# Design review: a nanobody against a CRS1/YhbY domain protein

The target is a CRS1/YhbY domain protein from Candidatus Kinetoplastibacterium, possibly one domain of a longer chain. The binder is a nanobody of 118 residues. Both chains are numbered sequentially as shown.

Target sequence: MYNTKNTETKNQKHNKLKITSHKLKPIVTISYKGFTLPVHKEIDVALKAHELIKIKINKKEKIEREEIINKICNDLNCTLIKSIGRIIVIYRENIE

Starting binder sequence: QVKLEESGGGLVQAGGSLRLSCAASGSVSRILIVGWFRQAPGKEREFVADIFLKDGRIYYADSVKGRFTIYRDNYKNTVYLQMNSLKPEDTAVYYCNAILRGTLEEYWGQGTQVTVSS

Backbone model:
């Protein structure tokens, strides 16, 4: 079954986003306190302003990071573009 | 659909300057990122610079930082690459690239040759 809303783009888009994502600097950091309401609001504001952003998740356990990533994407209706270690890149089109 | 046309390439002596233009047409309001890449014969295409059109974020490859400047004009349908203090190793075909909002699909121009003689 093919998921058209998956977190990664197809071959060509993946290559270009990999290059662009590499150059981004993190603009939101999620501390050990996790995905709190202030963090949720901070990420929403950043997505509205920039659409494509890099986030650092300062959680040691992979399971905790994955849980936070899923909650971010579900709550904020954004797409996970790339995930390596404690760094993720997410995207949400701002339709104005 | 977006169409990209590069211009401004040519032959220049080391130490000289050139300005490349990337003119976009079609669904130009959909463009999220415009970038410049270059490819020398027998080498991989490499990143040079990009600009995020919504928020103005700009990034450069280390090899061109301080010498090259990317910017957009007042009409926002053309992105420029000002190349100063050119070196023979800057010789390449320069390609404009655009990434569109939503689907994040990518478009490339046909390229413009830059040749820097020593």

Every structure and every outcome here is computed; nothing has been measured in a laboratory.

The starting nanobody is modelled against a mixed surface. Target Lys16, Leu17, Ile19 and Lys23 offer helical turns with both grease and positive charge. Nearby lie Leu24, Ala49, His50, Glu51 and Leu52, with Tyr91, Glu93 and Asn94 along another edge. Binder Phe52 in CDR2 packs against Leu24 and Leu52, while Arg57 hydrogen-bonds to the backbone of His50 and Leu52. Arg30 in CDR1 and Arg101 in CDR3 form salt bridges with Glu93 and Glu51. Each candidate below is compared with the current lead, which at first is this starting design.

## 1. D55Q and I99E

This candidate carries two mutations, D55Q in CDR2 and I99E in CDR3. It is a far poorer predicted binder, so the starting design remains the current lead. In that lead, Asp55 hydrogen-bonds to target His50 and packs against it, while Ile99 rests on Lys16. With both replaced, the model no longer settles on a reliable placement, so there are no new contacts to interpret. Losing a charged partner for His50 and a greasy side chain in CDR3 may both matter, but the pair cannot be separated.

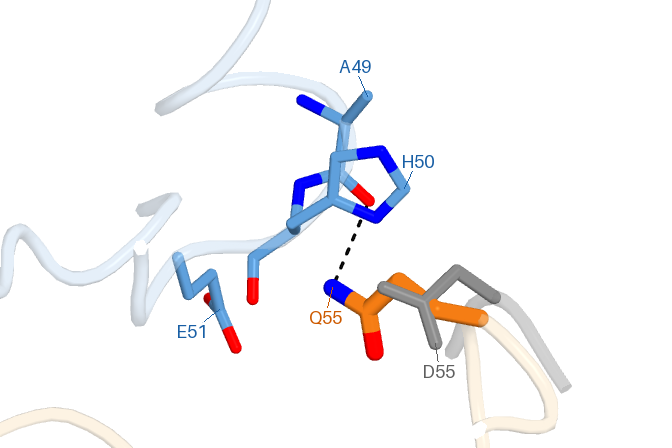
D55Q in close-up, with the old side chain in gray, the new one in orange and target Ala49, His50 and Glu51 in blue. Throughout, dashed lines are the polar contacts of just the one model drawn; the description keeps to bonds found in a majority of the models.

## 2. Y59V and E105N

Here Y59V, at the end of CDR2, is combined with E105N in CDR3. The result is a far better predicted binder, and it becomes the current lead. Tyr59 packs on target Lys23 and Leu24; Val59 keeps only Lys23. Glu105 has a marginal contact with Lys16, and Asn105 has no steady one. The gains lie elsewhere: binder Asp50 now forms a salt bridge with Lys16 and a hydrogen bond to Thr20, and Phe37 packs on Lys16, although Phe47 leaves Lys23. The new pairing of opposite charges at Asp50 probably helps, but neither mutation can be credited alone.

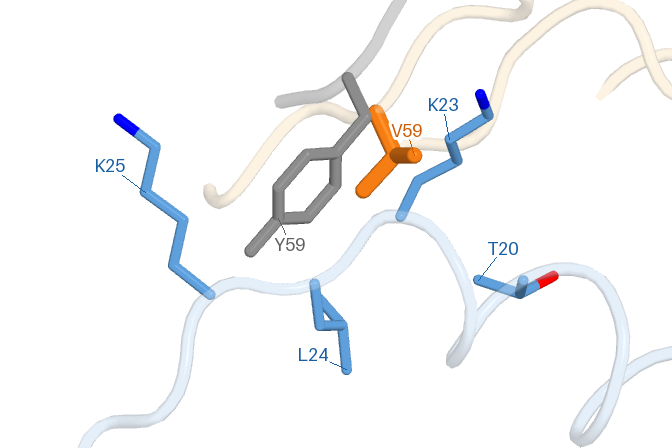
Y59V in close-up, with target Thr20, Lys23, Leu24 and Lys25.

## 3. K54R

K54R exchanges one positively charged CDR2 side chain for another. The candidate is about as good a predicted binder as the current lead, which stays in place. Lys54 packs on target Ala49 and Glu51. Arg54 gives up Ala49 but stays on Glu51 and adds a salt bridge to it, while framework Phe37 loses its packing on Ile19. The likely reading is that the stronger charge pairing is offset by the lost packing.

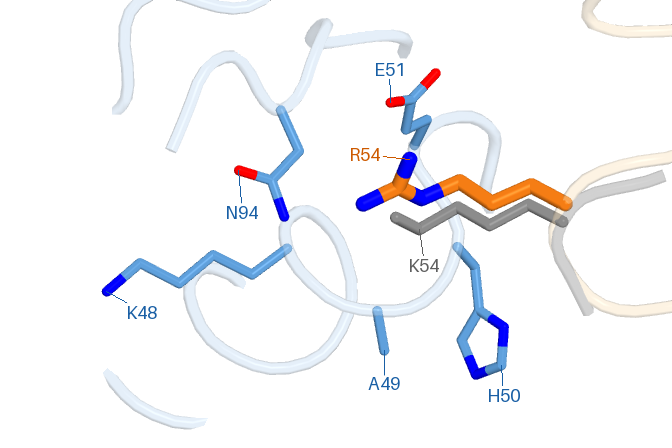
K54R in close-up, with target Lys48, Ala49, His50, Glu51 and Asn94.

## 4. R30K and R101Y

R30K in CDR1 and R101Y in CDR3 are tested together. This is a poorer predicted binder, and the current lead is unchanged. Arg30 forms a salt bridge with target Glu93, whereas Lys30 finds no steady partner. Arg101 forms a salt bridge with Glu51 and hydrogen-bonds to the backbone of Asn94; Tyr101 keeps a hydrogen bond to Glu51 and packs on Glu51, Glu93 and Ile95. Phe37, Phe52 and Asp55 also lose packing on Ile19, Leu24 and His50. Tyrosine adds contact area but has no positive charge for this acidic patch, which may explain part of the loss. The share due to each mutation is unclear.

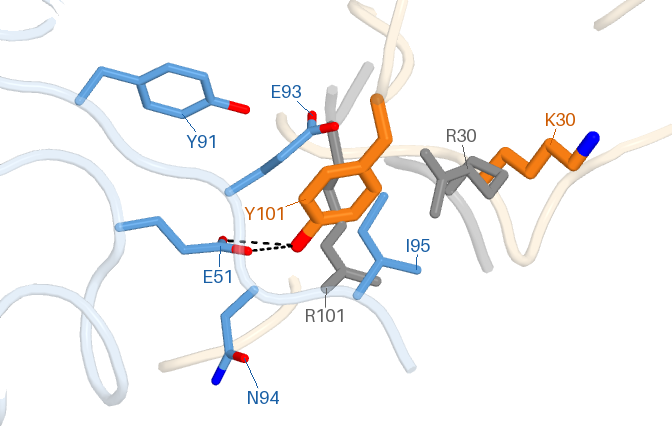
R30K and R101Y in close-up, with target Glu51, Tyr91, Glu93, Asn94 and Ile95.

## 5. I33K and G102D

I33K in CDR1 comes with G102D in CDR3. The candidate is a far poorer predicted binder and does not replace the current lead. Ile33 makes only slight contact with target Lys16, Leu17 and Leu52, while Lys33 packs on Thr20. Gly102 uses its backbone to hydrogen-bond to Tyr91; Asp102 instead sits close to Glu93, a residue of like charge. The backbone of Arg101 takes over the bond to Tyr91 and Glu106 gains a salt bridge with Lys16, but Arg30 loses its bridge to Glu93, and Phe37 comes away from Lys16 and Ile19. Repulsion between Asp102 and Glu93 is a plausible cause, though Lys33 may contribute.

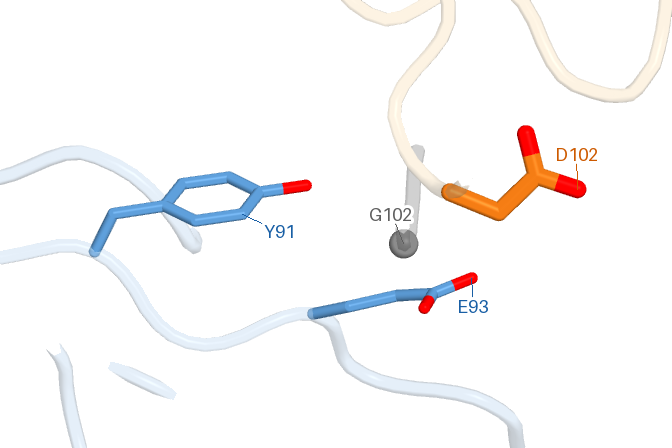
G102D in close-up, with target Tyr91 and Glu93.

## 6. R101Y

R101Y now appears without a companion mutation. It is again a poorer predicted binder, so the current lead holds. As before, Tyr101 replaces the salt bridge to target Glu51 with a hydrogen bond, loses the bond to the backbone of Asn94, and packs on Glu51, Glu93 and Ile95. Arg30, although unmutated, loses its salt bridge with Glu93, and packing by Asp55 on His50 and by Ile99 on Leu17 disappears. New hydrogen bonds from Lys54 and from the backbone of Gly102 do not make up the difference. This candidate shows that R101Y is unfavorable by itself, consistent with a need for positive charge near Glu51 and Glu93.

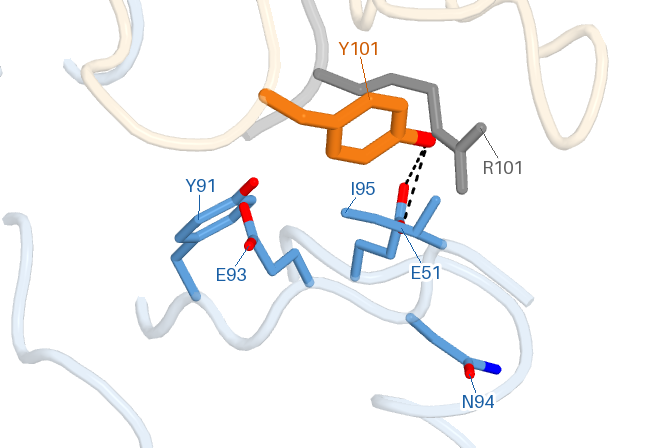
R101Y alone in close-up, with target Glu51, Tyr91, Glu93, Asn94 and Ile95.

## 7. F52Y

F52Y adds a single hydroxyl group to an aromatic side chain in CDR2. The candidate is a poorer predicted binder than the current lead, which is retained. Phe52 packs on target Thr20, Leu24 and Leu52; Tyr52 holds on to the two leucines but loses Thr20. Around it, Phe37 and Phe47 both leave Ile19, while Phe47 picks up Thr20, Lys54 picks up His50 and Arg57 picks up Leu24. A polar hydroxyl in a largely greasy contact may be the problem, since no hydrogen bond appears to repay it.

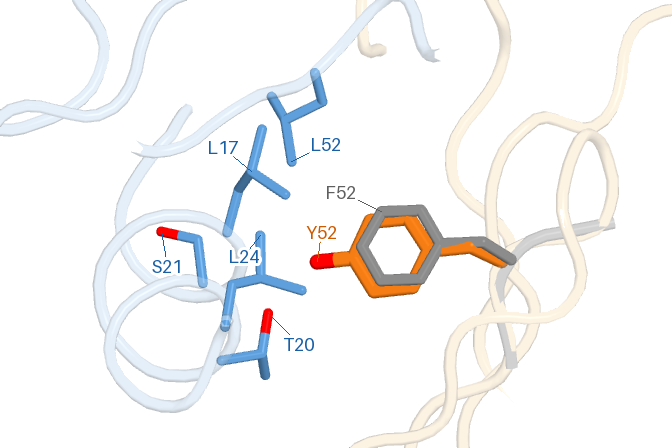
F52Y in close-up, with target Leu17, Thr20, Ser21, Leu24 and Leu52.

## 8. L104T and E106D

Two CDR3 mutations are made together, L104T and E106D. They give a better predicted binder, which becomes the current lead. Leu104 packs on target His14, Leu17 and Tyr91; Thr104 forms a backbone-to-backbone hydrogen bond with Lys13 instead. The side chain of Glu106 hydrogen-bonds to the backbone of Lys16, while Asp106 packs on Gln12. Leu100 adds a backbone hydrogen bond to Lys13, Ile99 packs on Lys13 and Leu32 packs on Glu51. In exchange, Arg30 loses its bridge to Glu93, Asn97 its packing on Lys16, and Arg101 its bond to the backbone of Asn94. The new polar contacts with the Lys13 stretch seem to outweigh these losses, but the two mutations share the credit.

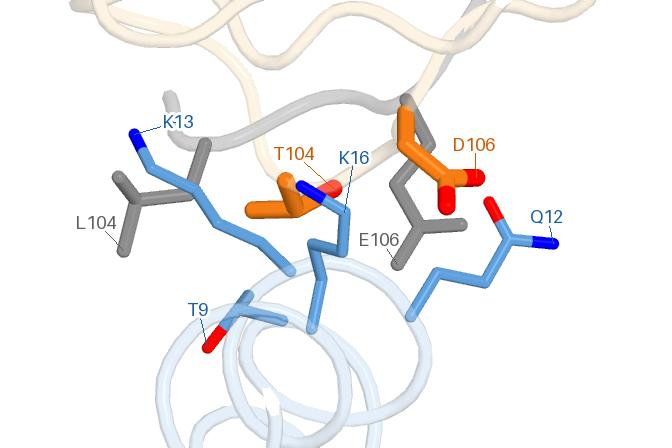
L104T and E106D in close-up, the old binder laid onto the new pose, with target Thr9, Gln12, Lys13 and Lys16.

## 9. K54W

K54W puts a large aromatic side chain where CDR2 has a lysine. It is a far poorer predicted binder, and the current lead stands. Lys54 hydrogen-bonds to the backbone of target Lys48; Trp54 bonds to the backbone of Ala49 instead, and Leu32 loses its packing on Glu51. These changes look too small to account for so large a drop. Tryptophan's bulk and lack of charge may suit this polar edge badly, but the contacts do not prove it.

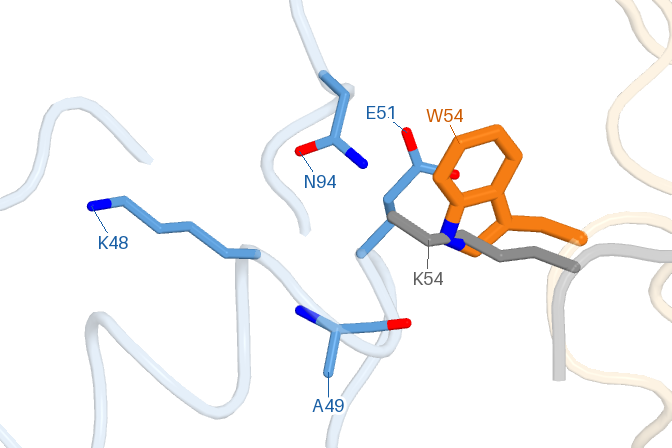
K54W in close-up, with target Lys48, Ala49, Glu51 and Asn94.

## 10. F52Y

F52Y returns, this time on the lead that carries Thr104 and Asp106. It is a far poorer predicted binder here, and the current lead remains. Tyr52 keeps target Thr20 and Leu52, loses Leu24, and gains a hydrogen bond to Glu51. Lys54 now packs on Glu51 and Val59 on Thr20, but Leu32 leaves Glu51, Phe37 leaves Ile19 and Asp50 no longer packs on Thr20. Even with a partner for its hydroxyl, tyrosine does not match phenylalanine, which suggests that greasy packing matters more at this position.

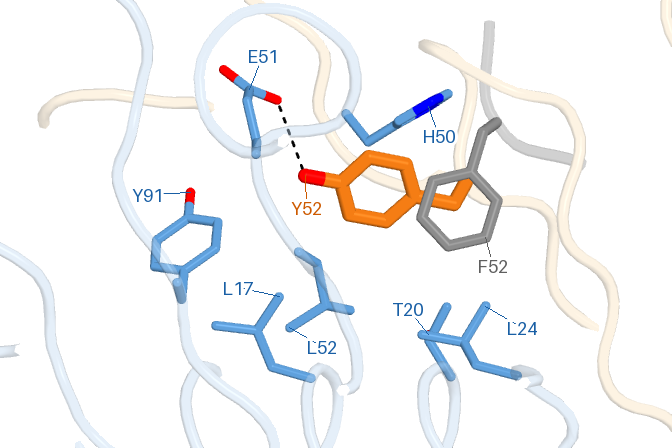
F52Y on the newer lead in close-up, with target Leu17, Thr20, Leu24, His50, Glu51, Leu52 and Tyr91.

## 11. R57H and D106Q

R57H in CDR2 is paired with D106Q in CDR3. The candidate is a far poorer predicted binder and the current lead is kept. Arg57 hydrogen-bonds to the backbone of target His50 and Leu52 and packs on His50; Asp106 packs on Gln12. With both changed, no dependable arrangement of the complex emerges. Histidine is shorter than arginine and may not reach the same partners, but D106Q could also be at fault.

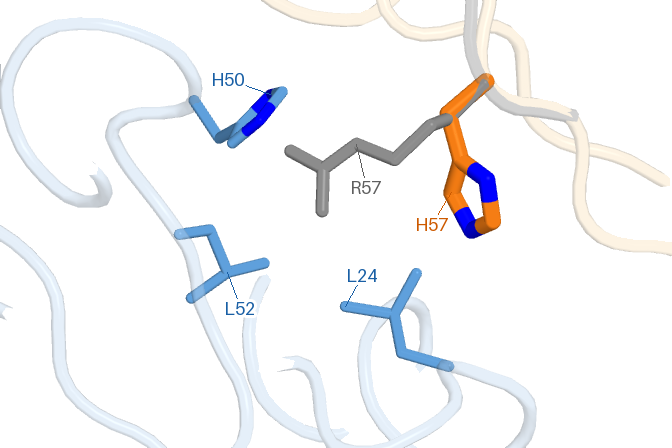
R57H in close-up, the variant laid onto the earlier design's pose, with target Leu24, His50 and Leu52.

## 12. D106E

D106E lengthens the acidic side chain at position 106, restoring the starting residue while Thr104 stays. This is a better predicted binder and becomes the current lead. Asp106 packs on target Gln12 alone; Glu106 packs on both Gln12 and Lys16 and adds a backbone hydrogen bond to Gln12. Thr104 also gains packing on Asn11. The longer side chain keeps its negative charge and can reach the positively charged Lys16, a likely source of the gain.

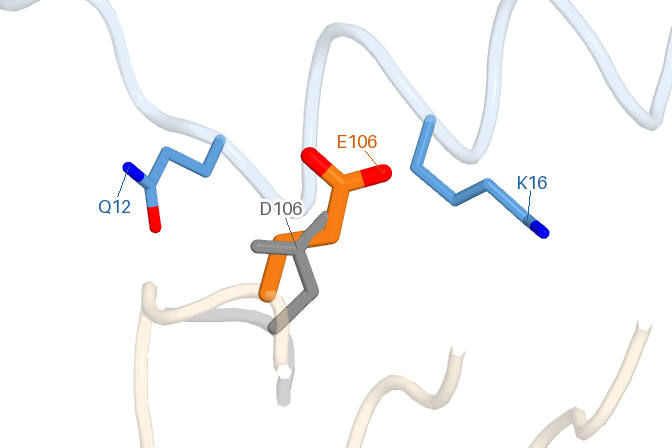
D106E in close-up, with target Gln12 and Lys16.

## 13. L32N and D50W

L32N in CDR1 and D50W in CDR2 are introduced together. They make a far poorer predicted binder, leaving the current lead as it is. Leu32 packs on target Glu51 and Tyr91. Asp50 forms a salt bridge with Lys16, hydrogen-bonds to Thr20 and packs on it. The altered binder has no trustworthy docked position. Tryptophan cannot supply the negative charge that pairs with Lys16, a reasonable suspect, though the loss of Leu32 is not ruled out.

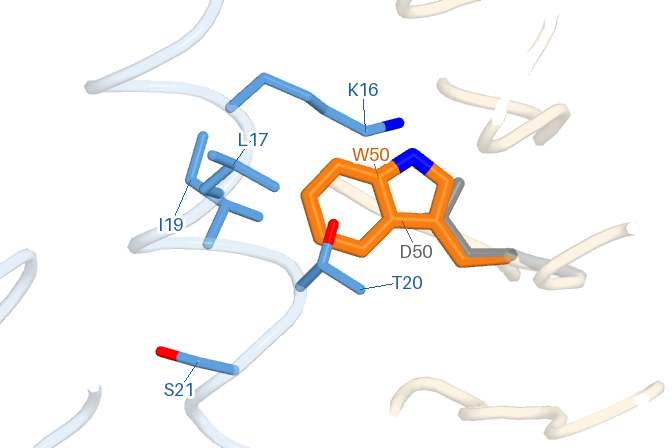
D50W in close-up, the variant laid onto the earlier design's pose, with target Lys16, Leu17, Ile19, Thr20 and Ser21.

## 14. F52N

F52N replaces the CDR2 phenylalanine with a small polar side chain. The candidate is a far poorer predicted binder, and the current lead does not change. Phe52 packs on target Thr20, Leu24 and Leu52, whereas Asn52 has only a slight contact with His50. Asp50 loses its salt bridge with Lys16, and Lys54 and Arg57 lose hydrogen bonds to the backbone of Lys48 and His50. New packing by Arg57 on Leu24 and by Trp108 on Lys16 does not compensate. Asparagine is probably too small and polar to fill the greasy contact.

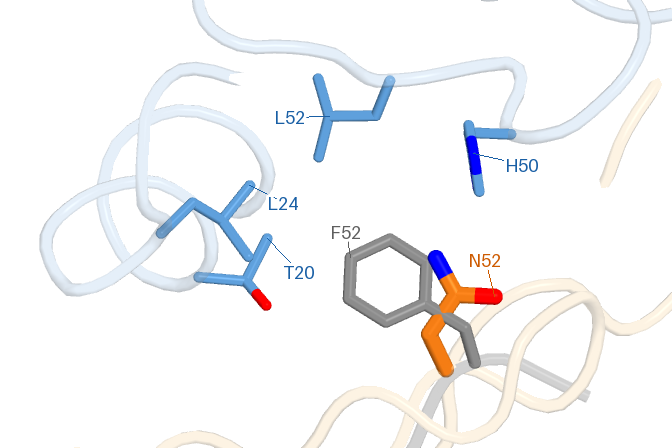
F52N in close-up, with target Thr20, Leu24, His50 and Leu52.

## 15. R101W

R101W places a bulky aromatic side chain in CDR3. It is a far poorer predicted binder than the current lead, which is carried forward. Arg101 forms a salt bridge with target Glu51 and packs on Glu93. With Trp101, the modelled complex has no placement that can be relied on. As with tyrosine at this position, the missing positive charge is the likeliest explanation.

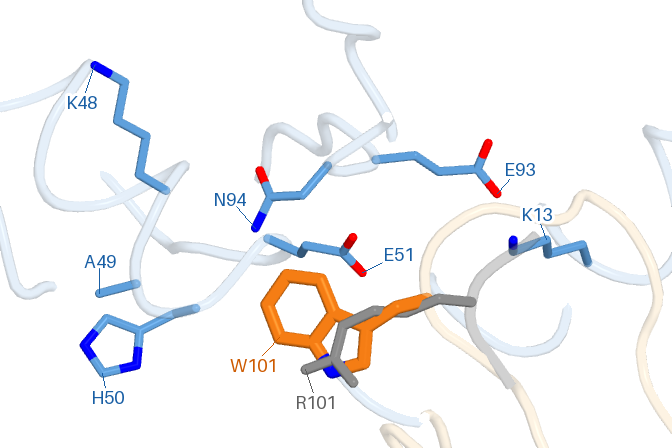
R101W in close-up, with target Lys13, Lys48, Ala49, His50, Glu51, Glu93 and Asn94.

## 16. R57V

R57V swaps a long charged CDR2 side chain for a short greasy one. This too is a far poorer predicted binder, so the current lead is untouched. Arg57 hydrogen-bonds to the backbone of target His50 and Leu52 and packs on His50. Valine's side chain cannot form hydrogen bonds, and the model finds no convincing pose. The loss of those bonds is the probable cause.

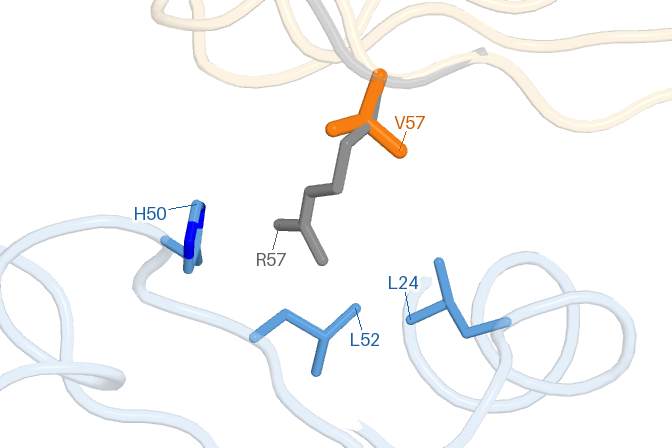
R57V in close-up, the variant laid onto the earlier design's pose, with target Leu24, His50 and Leu52.

## The best design and what this target wants

The best predicted binder overall is the D106E candidate. It differs from the starting design by Y59V, L104T and E105N, and is a far better predicted binder than that start.

Final binder sequence: QVKLEESGGGLVQAGGSLRLSCAASGSVSRILIVGWFRQAPGKEREFVADIFLKDGRIVYADSVKGRFTIYRDNYKNTVYLQMNSLKPEDTAVYYCNAILRGTTNEYWGQGTQVTVSS

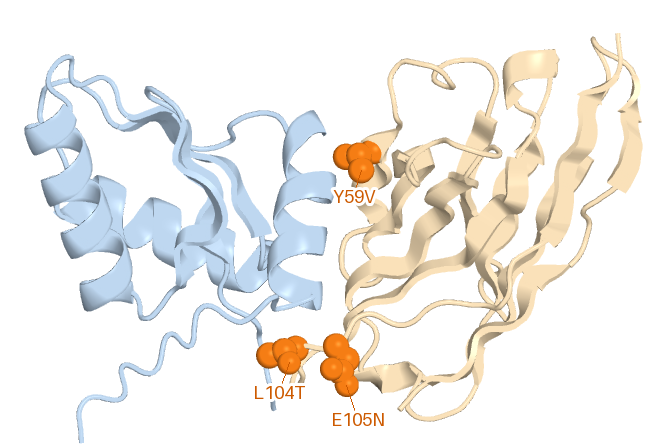
The whole final complex, with the target in pale blue, the binder in pale orange and the side chains that differ from the start as orange spheres.

The predictions favor a greasy aromatic at position 52, facing target Thr20, Leu24 and Leu52: tyrosine is poorer twice and asparagine far poorer. They favor arginine at 57, bonded to the backbone of His50 and Leu52; valine fails alone, and histidine fails alongside another mutation. Arginine also suits position 101, beside Glu51 and Glu93, where neither tyrosine nor tryptophan holds up.

Position 54 accepts lysine or arginine about equally, but not tryptophan. At 106, glutamate is preferred to aspartate once Thr104 is present, within reach of Gln12 and Lys16. Threonine at 104 accompanies new backbone bonding to Lys13, but it arrived with a second mutation, so its own worth is unproven. The same holds for Val59 and Asn105.

Other lessons are more tentative because the mutations came in pairs. Keeping Asp50 opposite Lys16, Leu32 against Glu51 and Tyr91, Asp55 near His50 and Ile99 near Lys16 looks prudent, as does avoiding an acidic side chain at 102, close to Glu93. Overall, the predictions favor positive charge toward Glu51 and Glu93, negative charge toward Lys16, and a greasy center in CDR2.